How a nanobody might hold a bacterial cytoplasmic protein, one mutation at a time

The target is a cytoplasmic protein from Bacteria, and the sequence shown may be one domain of it: MKSTYLPYSGREGEIKNKVLFERCVTGTLCRWHEYGNKDYHAKYVGEIENGKPYGQGKLTFPNGNKYEGEWKDGKYDGQGTITFSNGDKLVGEYKDGKPWNVKGYDKNENITNKVVNGKKIKN
The binder is a nanobody, numbered straight along its chain, and it begins as: DVQLVESGGGLVQPGGSLRLSCAASESFFILYDMAWYRQGPGEQRELVAVISSSGSTTYADSVKGRFTISRDNAKNMVYLLMSNLRPEDTAVYYCNRKDFFPWGQGTQVTVSS

Backbone model:
């Protein structure tokens, strides 16, 4: 049996990384929780420090959008890639939870936009 | 944390137009599908329009052809352009992530003859 490729089974907690869910309570307060439902909550899988994403990890939203890359104190920060559910990507440097120096690509890998020092630049 | 501030409401005559704005200050905005909801006097809150993170839009049947949702990911803004307004469009309008439960204060739209 090949061990190098297995589809994700959908079971929580079976992967080696720690799992968190972004859950929001009444009001505007959102926090990271160990329990949640991927159909309703963004699901994080990766390294954790002080109960928050920190280091390498992946956040997947119920709409299929995701971020993979570096994290600091619960926010994406460093090198990473946003992949949208339609196949578009935003690749590069993120800072304090925002695209900072990134290039956008459509599903055919054509450059569609850029963000330089936090500001979107027309193609 | 997610903070959403709705603005642009007001009093308008039937047939008039109004543009609502929604300012978001949070880091995950570009990944969210965003929506406008409304709640009229004595009514349940209803979904009015959705714009996906990629820009695709959908509308409630009651507003199709009259309302336009749009977004500006560089400014973290969502807009609702309302045209040909009717008294039944009178409501508090709320901007939020689609299917997100915490709600802001909203912005009042009143259409009176």
């Amino acid at each position: 049996m090949k061990s190098t490729y297995l589809p994700y089974s959908g079971r929580e907690g079976e992967i080696k990384n720690k799992v968190l869910f972004e859950r929001c309570v009444t009001g505007t307060l959102c926090r990271w929780h160990e329990y949640g439902n991927k159909d309703y909550h963004a699901k994080y899988v990766g390294e954790i420090e002080n109960g928050k994403p920190y280091g390498q990890g992946k956040l997947t939203f119920p709409n299929g959008n995701k971020y993979e890359g570096e994290w600091k104190d619960g926010k994406y920060d460093g090198q990473g890639t946003i992949t949208f559910s339609n196949g578009d990507k935003l690749v590069g440097e993120y800072k304090d939870g925002k695209p900072w120096n990134v290039k956008g690509y459509d599903k055919n890998e054509n450059i569609t936009n850029k963000v330089v020092n936090g500001k979107k630049i027309k193609n | 944390d997610v903070q959403l501030v709705e603005s642009g409401g007001g009093l308008v005559q039937p047939g008039g137009s109004l543009r609502l704005s929604c300012a978001a200050s949070e880091s995950f905005f570009i990944l969210y599908d965003m929506a406008w909801y409304r709640q009229g006097p004595g009514e349940q809150r209803e979904l009015v329009a959705v714009i996906s993170s990629s820009g695709s839009t959908t509308y409630a049947d009651s507003v199709k052809g009259r309302f336009t949702i749009s977004r500006d990911n560089a400014k973290n803004m969502v807009y609702l352009l309302m045209s040909n307004l009717r008294p039944e469009d009178t409501a508090v309008y709320y901007c939020n992530r689609k299917d997100f439960f915490p709600w802001g204060q909203g912005t009042q739209v009143t259409v009176s003859s």
Every structure here is a model, and every effect on binding is a computer's prediction, not a laboratory measurement.

The first mutation is Ser54 to Asn, in CDR2, the second binding loop of the nanobody. For the starting design the model offers no placement on the target that we can trust, so we cannot say what Ser54 touches. Introducing Ser54 to Asn is predicted to leave binding to the target intact, and the starting design remains the incumbent. Asn54 has no reliable placement either. Both side chains are small to medium, polar and uncharged, which may be why little changes.

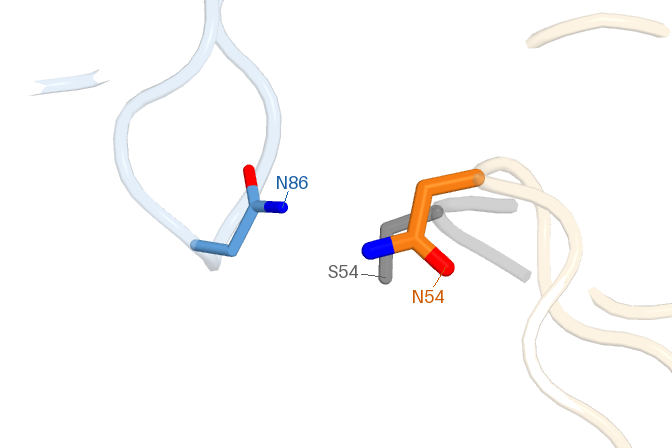
Close-up of Ser54 to Asn near target Asn86, with the old side chain in gray, the new one in orange and the target's residues in blue. Only one of the repeated predictions is pictured each time, with dashes for its possible hydrogen bonds; the text counts only contacts that most of the models share.

Now to CDR3, the third loop, and Phe100 to Tyr. The contacts of Phe100 are again unknown, for the same reason. Introduce Phe100 to Tyr and what you get, by prediction, is no shift in binding. The incumbent stays as it was. The mutant has no dependable pose, but the swap keeps the aromatic ring and adds only a hydroxyl, so a small effect is plausible.

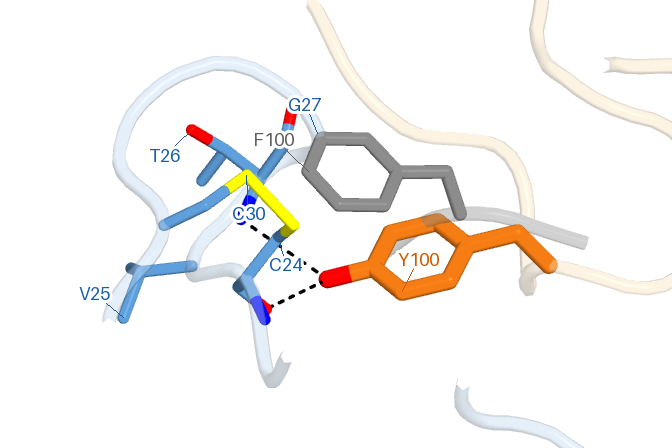
Close-up of Phe100 to Tyr, with target residues Cys24, Val25, Thr26, Gly27 and Cys30 drawn.

The next mutant carries two mutations in CDR1, the first loop: Phe28 to Leu and Ile30 to Tyr. Neither original residue has contacts we can trust in this model. For Phe28 to Leu with Ile30 to Tyr, the predicted affinity shows a loss, and the incumbent is kept. The new side chains are no better placed. One position loses an aromatic ring and the other gains one, and nothing here tells us which matters more.

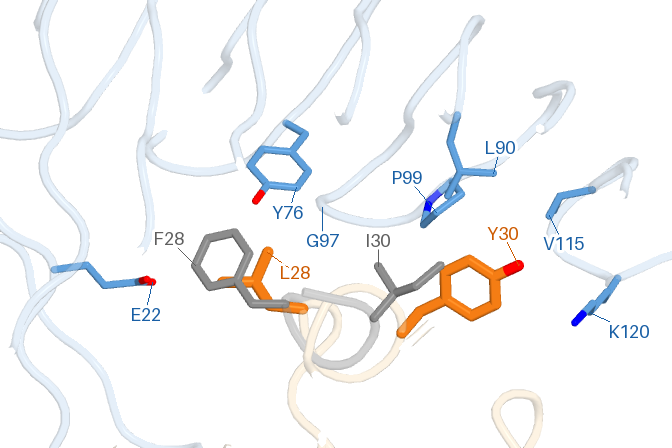
Close-up of Phe28 to Leu and Ile30 to Tyr, with target residues Glu22, Tyr76, Leu90, Gly97, Pro99, Val115 and Lys120 drawn.

Staying in CDR1, we take Glu26 to Tyr. The surroundings of Glu26 are also unresolved. Introducing Glu26 to Tyr into the binder raises its predicted affinity for the target, so this mutant becomes the incumbent. Tyr26 now has a believable position: it hydrogen-bonds to the target's Glu22 and packs against it. A likely reason is charge, since a binder Glu would be poorly suited to sit beside a target Glu, while Tyr is neutral and can still hydrogen-bond.

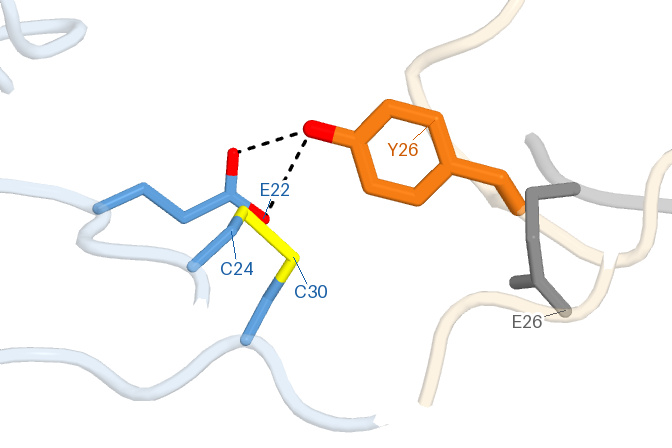
Close-up of Glu26 to Tyr, with target residues Glu22, Cys24 and Cys30 drawn.

With Tyr26 in place, we return to CDR2 for Ser53 to Ala. In the incumbent, Ser53 hydrogen-bonds to target Asn65 and rests against target Phe84. As far as binding the target goes, Ser53 to Ala is predicted to be neutral, and the incumbent stands. Ala53 keeps the contact with Phe84 but has no hydrogen bond to Asn65. Perhaps that bond is worth little overall, as a polar group gives up contacts with water to make it.

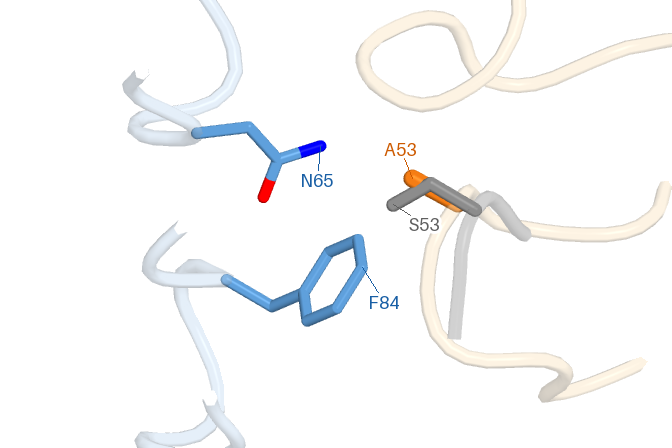
Close-up of Ser53 to Ala, with target residues Asn65 and Phe84 drawn.

In CDR3, consider Arg97 to Phe. Arg97 only brushes the target's Cys24 and Cys30. Relative to the incumbent, Arg97 to Phe weakens the predicted association with the target, and it is set aside. Phe97 has no reliable placement. Such light contacts do not explain the loss; the missing positive charge may contribute.

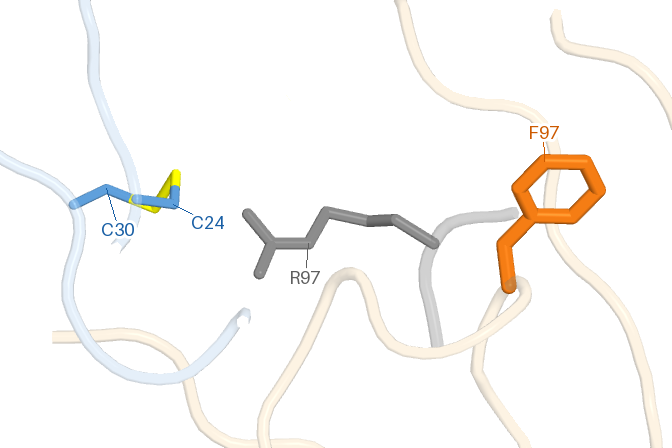
Close-up of Arg97 to Phe, with target residues Cys24 and Cys30 drawn.

The same arginine, with its same slight touch on Cys24 and Cys30, can also become leucine. Introducing Arg97 to Leu is predicted to lower binding to the target, and by a large margin. The incumbent is unchanged. Leu97 cannot be placed with any assurance. Leucine, like phenylalanine, is uncharged and nonpolar, so the loss of arginine's charge and polarity remains a possible cause.

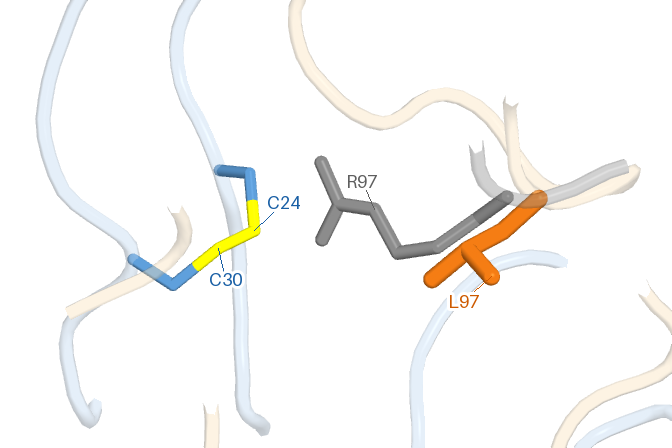
Close-up of Arg97 to Leu, with target residues Cys24 and Cys30 drawn.

Then there is Arg97 to Tyr, replacing the same light contacts with a ring that carries a hydroxyl. Introduce Arg97 to Tyr and what you get is a large predicted decline in binding, so the incumbent holds. The pose is again unreliable. Tyr can hydrogen-bond but has no positive charge, which makes charge the feature missing from all three replacements.

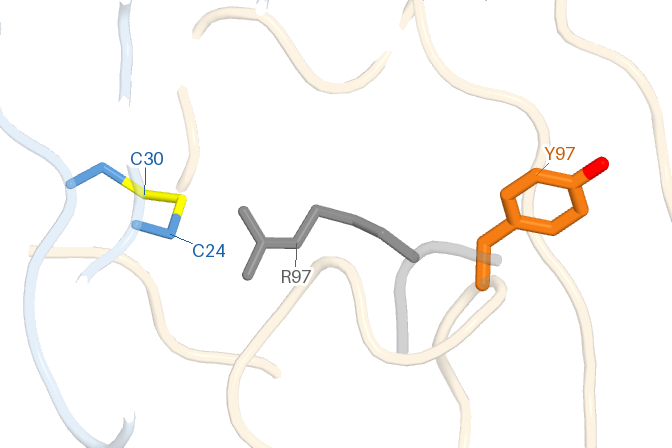
Close-up of Arg97 to Tyr, with target residues Cys24 and Cys30 drawn.

Back in CDR1, one mutant combines Tyr26 to Glu with Ile30 to Leu. Tyr26 has its hydrogen bond and packing on target Glu22, while Ile30 sits against target Ile82 and Phe84. For Tyr26 to Glu with Ile30 to Leu, the predicted affinity shows a loss, and the incumbent stays. Glu26 makes no lasting contact with the target; Leu30 keeps Ile82 but trades Phe84 for Pro99. The Glu26 to Tyr mutant showed a gain by itself, so undoing it probably costs something here, though the share due to Leu30 is unknown.

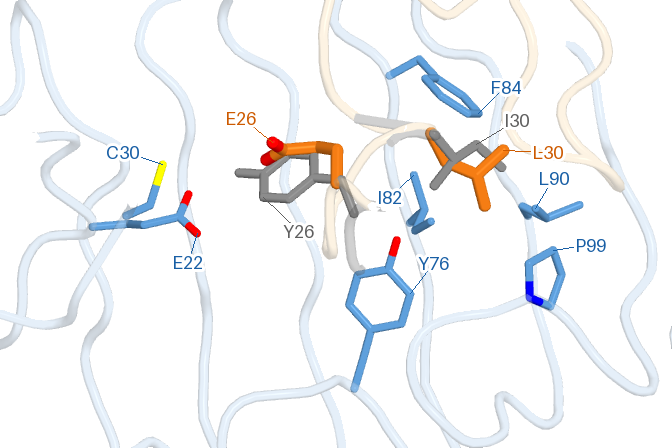
Close-up of Ile30 to Leu and Tyr26 to Glu, with target residues Glu22, Cys30, Tyr76, Ile82, Phe84, Leu90 and Pro99 drawn.

Phe28 to Tyr adds a single hydroxyl in CDR1. Phe28 nestles among six target residues: Glu22, Trp32, Leu59, Phe61, Trp71 and Tyr76. Introducing Phe28 to Tyr into the binder greatly lowers its predicted affinity for the target, and the incumbent remains. The model loses its trustworthy pose. The likely trouble is a polar hydroxyl placed among mostly aromatic and greasy neighbours.

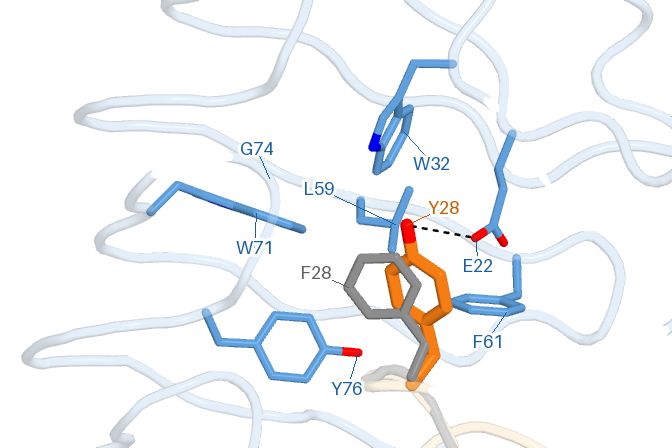
Close-up of Phe28 to Tyr, with target residues Glu22, Trp32, Leu59, Phe61, Trp71, Gly74 and Tyr76 drawn.

Two positions along, we have Ile30 to Phe. Ile30 lies on target Ile82 and Phe84. As far as binding the target goes, Ile30 to Phe is predicted to be strongly detrimental, so the incumbent is retained. No dependable placement survives for Phe30. Its larger, rigid ring may simply fit badly where a slimmer aliphatic chain sat.

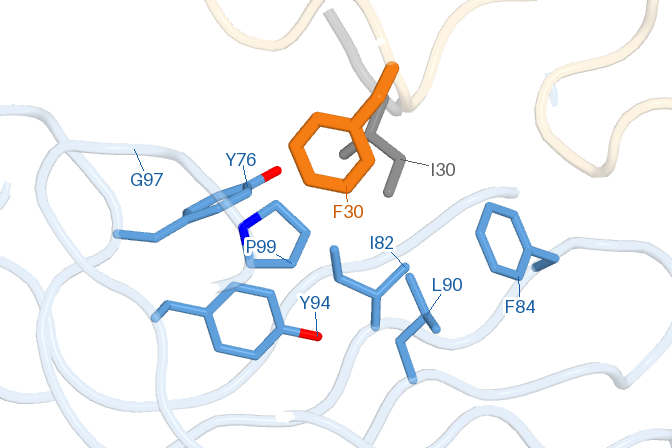
Close-up of Ile30 to Phe, with target residues Tyr76, Ile82, Phe84, Leu90, Tyr94, Gly97 and Pro99 drawn.

A double mutant in CDR3 comes next: Phe100 to Met with Phe101 to Lys. Phe100 just grazes target Cys24, and Phe101 has no lasting contact. Relative to the incumbent, Phe100 to Met with Phe101 to Lys weakens the predicted association with the target, and the incumbent stays. Neither new side chain finds a stable partner. Elsewhere, binder Gln3 gains packing on target Thr28, but Val2 loses a backbone-to-backbone hydrogen bond with Thr28, and Ser27 loses its packing on Lys75 and its backbone hydrogen bond to Tyr76. Those distant losses may account for the decline, but we cannot divide the blame between the two mutations.

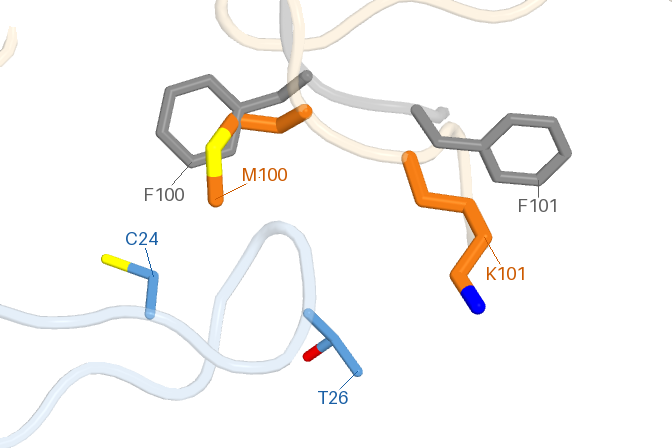
Close-up of Phe100 to Met and Phe101 to Lys, with target residues Cys24 and Thr26 drawn.

Ser27 to Lys tests that CDR1 position directly. Ser27 packs on target Lys75, and its backbone hydrogen-bonds to target Tyr76. Introducing Ser27 to Lys is predicted to lower binding to the target, again by a large margin, and the incumbent is kept. The new pose is not credible enough to read. The simplest inference is repulsion, with one lysine brought up to another.

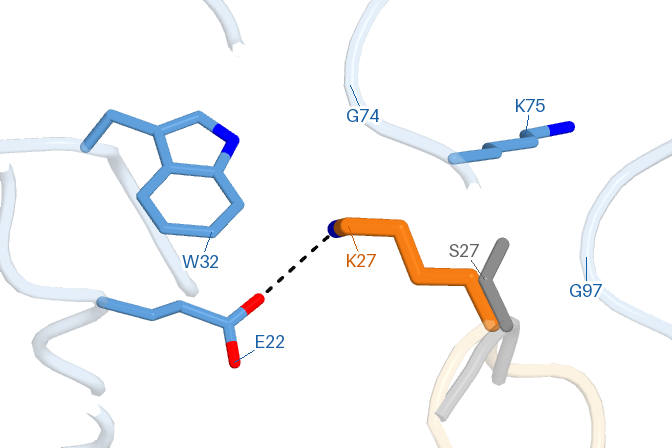
Close-up of Ser27 to Lys, with target residues Glu22, Trp32, Gly74, Lys75 and Gly97 drawn.

Now a CDR1 pair, Tyr26 to Asn and Leu31 to Val. Tyr26 bonds to and packs on target Glu22. Leu31 packs on target Phe61, Asn65, Lys66 and Ile82, while its backbone hydrogen-bonds to Asn63 and Asn65. Introduce Tyr26 to Asn with Leu31 to Val and what you get is a large predicted decline in binding; the incumbent stands. Neither replacement has a reliable position. Both are smaller than what they replace, so lost packing is a fair guess, with the two effects inseparable.

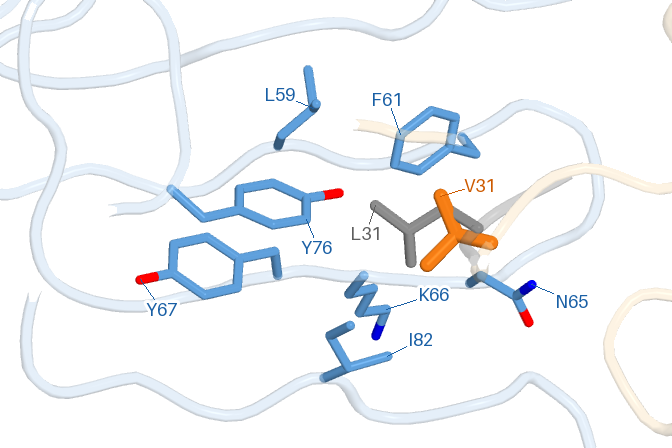
Close-up of the Leu31 to Val mutation, with target residues Leu59, Phe61, Asn65, Lys66, Tyr67, Tyr76 and Ile82 drawn.

Tyr26 to Asn also appears with Ser27 to Phe. The old contacts are those on Glu22 for Tyr26, and on Lys75 and Tyr76 for Ser27. For Tyr26 to Asn with Ser27 to Phe, the predicted affinity shows a large loss, and the incumbent is unchanged. The mutant has no pose worth interpreting. One side chain shrinks and its neighbour grows considerably, so a poor fit is possible at either.

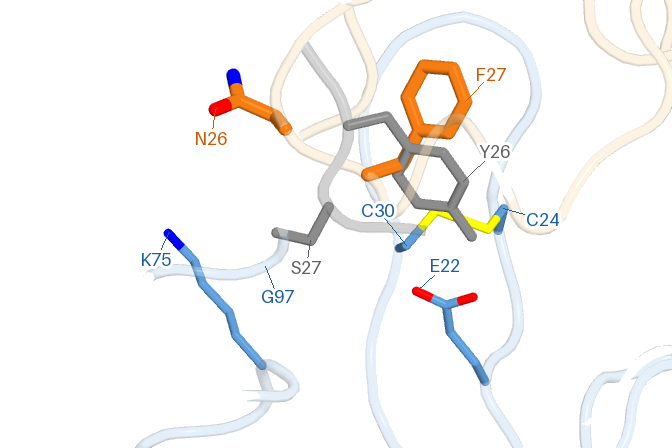
Close-up of Ser27 to Phe and Tyr26 to Asn, with the variant laid onto the earlier design's pose and target residues Glu22, Cys24, Cys30, Lys75 and Gly97 drawn.

Leu31 to Phe looks at Leu31 alone, with its packing on Phe61, Asn65, Lys66 and Ile82 and its two backbone hydrogen bonds. Introducing Leu31 to Phe into the binder lowers its predicted affinity for the target, and the incumbent stays. Phe31 is not placed reliably. A bulkier ring may not fit the space leucine fills.

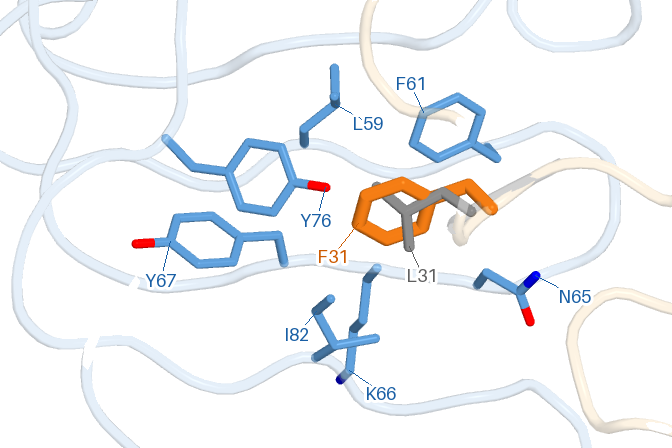
Close-up of Leu31 to Phe, with target residues Leu59, Phe61, Asn65, Lys66, Tyr67, Tyr76 and Ile82 drawn.

In CDR2, we revisit position 54 with Ser54 to Thr. Ser54 now has a readable setting: it packs on target Phe84 and hydrogen-bonds to target Asn86. As far as binding the target goes, Ser54 to Thr is predicted to be beneficial, and it becomes the incumbent. Thr54 packs on both Phe84 and Asn86, without the listed hydrogen bond, and binder Asp1 gains a salt bridge with target Arg31. Threonine's extra methyl group probably helps the packing.

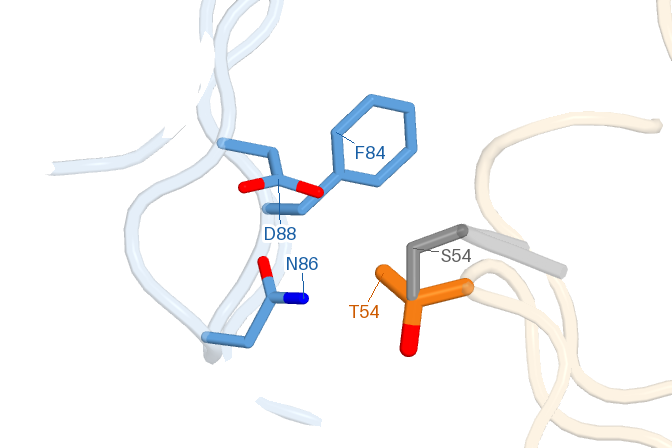
Close-up of Ser54 to Thr, with target residues Phe84, Asn86 and Asp88 drawn.

From that incumbent, a mutant joins Ile30 to Met with Thr54 to Val. Ile30 packs on target Ile82 and Pro99, and Thr54 on Phe84 and Asn86. Relative to the incumbent, Ile30 to Met with Thr54 to Val strengthens the predicted association with the target, and the pair is carried forward. Met30 and Val54 keep those same partners, but the whole pose shifts. Gln3 gains a hydrogen bond to the backbone of target Thr28, Leu31 reaches Phe84 and Phe100 reaches Tyr40. In exchange, the Asp1 salt bridge, the Val2 backbone bond and Tyr26's hydrogen bond to Glu22 disappear. Nonpolar side chains suit these surroundings, but neither mutation can claim the gain alone.

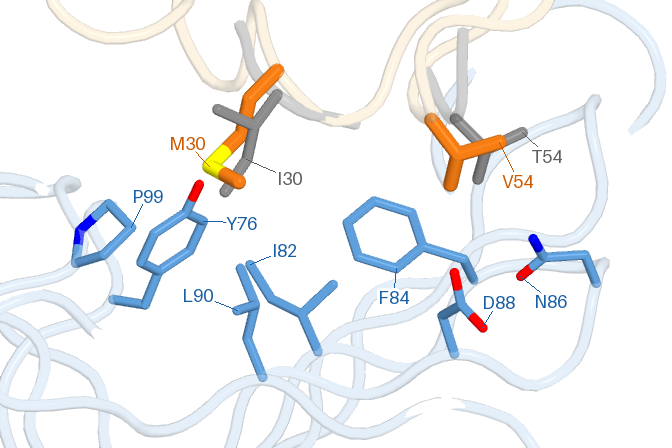
Close-up of Ile30 to Met and Thr54 to Val, with target residues Tyr76, Ile82, Phe84, Asn86, Asp88, Leu90 and Pro99 drawn.

That mutant is the overall best, predicted to bind far better than the starting design, through an interface modelled with moderate confidence. It carries Tyr26, Met30 and Val54: DVQLVESGGGLVQPGGSLRLSCAASYSFFMLYDMAWYRQGPGEQRELVAVISSVGSTTYADSVKGRFTISRDNAKNMVYLLMSNLRPEDTAVYYCNRKDFFPWGQGTQVTVSS

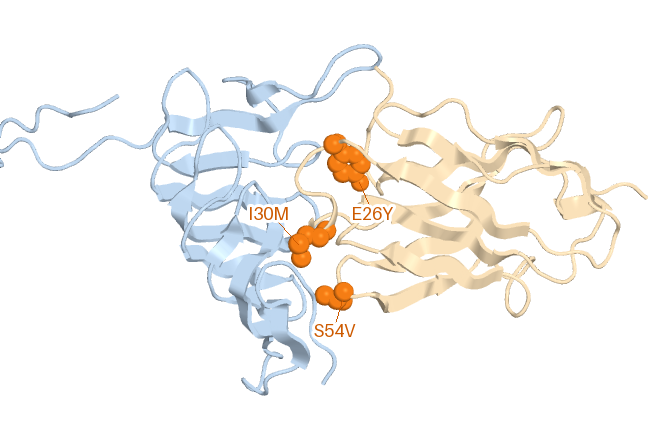
The whole final complex, with the target in pale blue, the binder in pale orange and the side chains that differ from the start as orange spheres.

So what does this target want from a binder? The predictions favor a CDR1 that leads with nonpolar side chains. Keep Phe at 28, among the target's aromatic residues; even an added hydroxyl is costly. At 30, favor a flexible or slim aliphatic chain such as Met or Ile, and avoid Phe. At 31, keep Leu; Phe is predicted to be worse, and Val fares badly in a pair that leaves its own effect uncertain. At 26, Tyr is favored over Glu near the target's Glu22, though the final model lacks that hydrogen bond, so the bond cannot be the whole story. At 27, keep Ser small and avoid Lys beside the target's Lys75.

In CDR2, position 54 favors compact side chains that pack on Phe84 and Asn86: Thr is predicted to improve on Ser, and Val does well alongside Met30. Position 53 tolerates Ser or Ala. In CDR3, keep Arg97, even though its contacts do not explain its importance. Phe100 to Tyr looked neutral in the starting design, but replacing Phe100 and Phe101 together with Met and Lys is unfavorable. The final model also has Phe101 and Pro102 packing around target Cys24, and Asp33 hydrogen-bonding to Asn63; Pro102 and Asp33 were never varied, so their value remains open.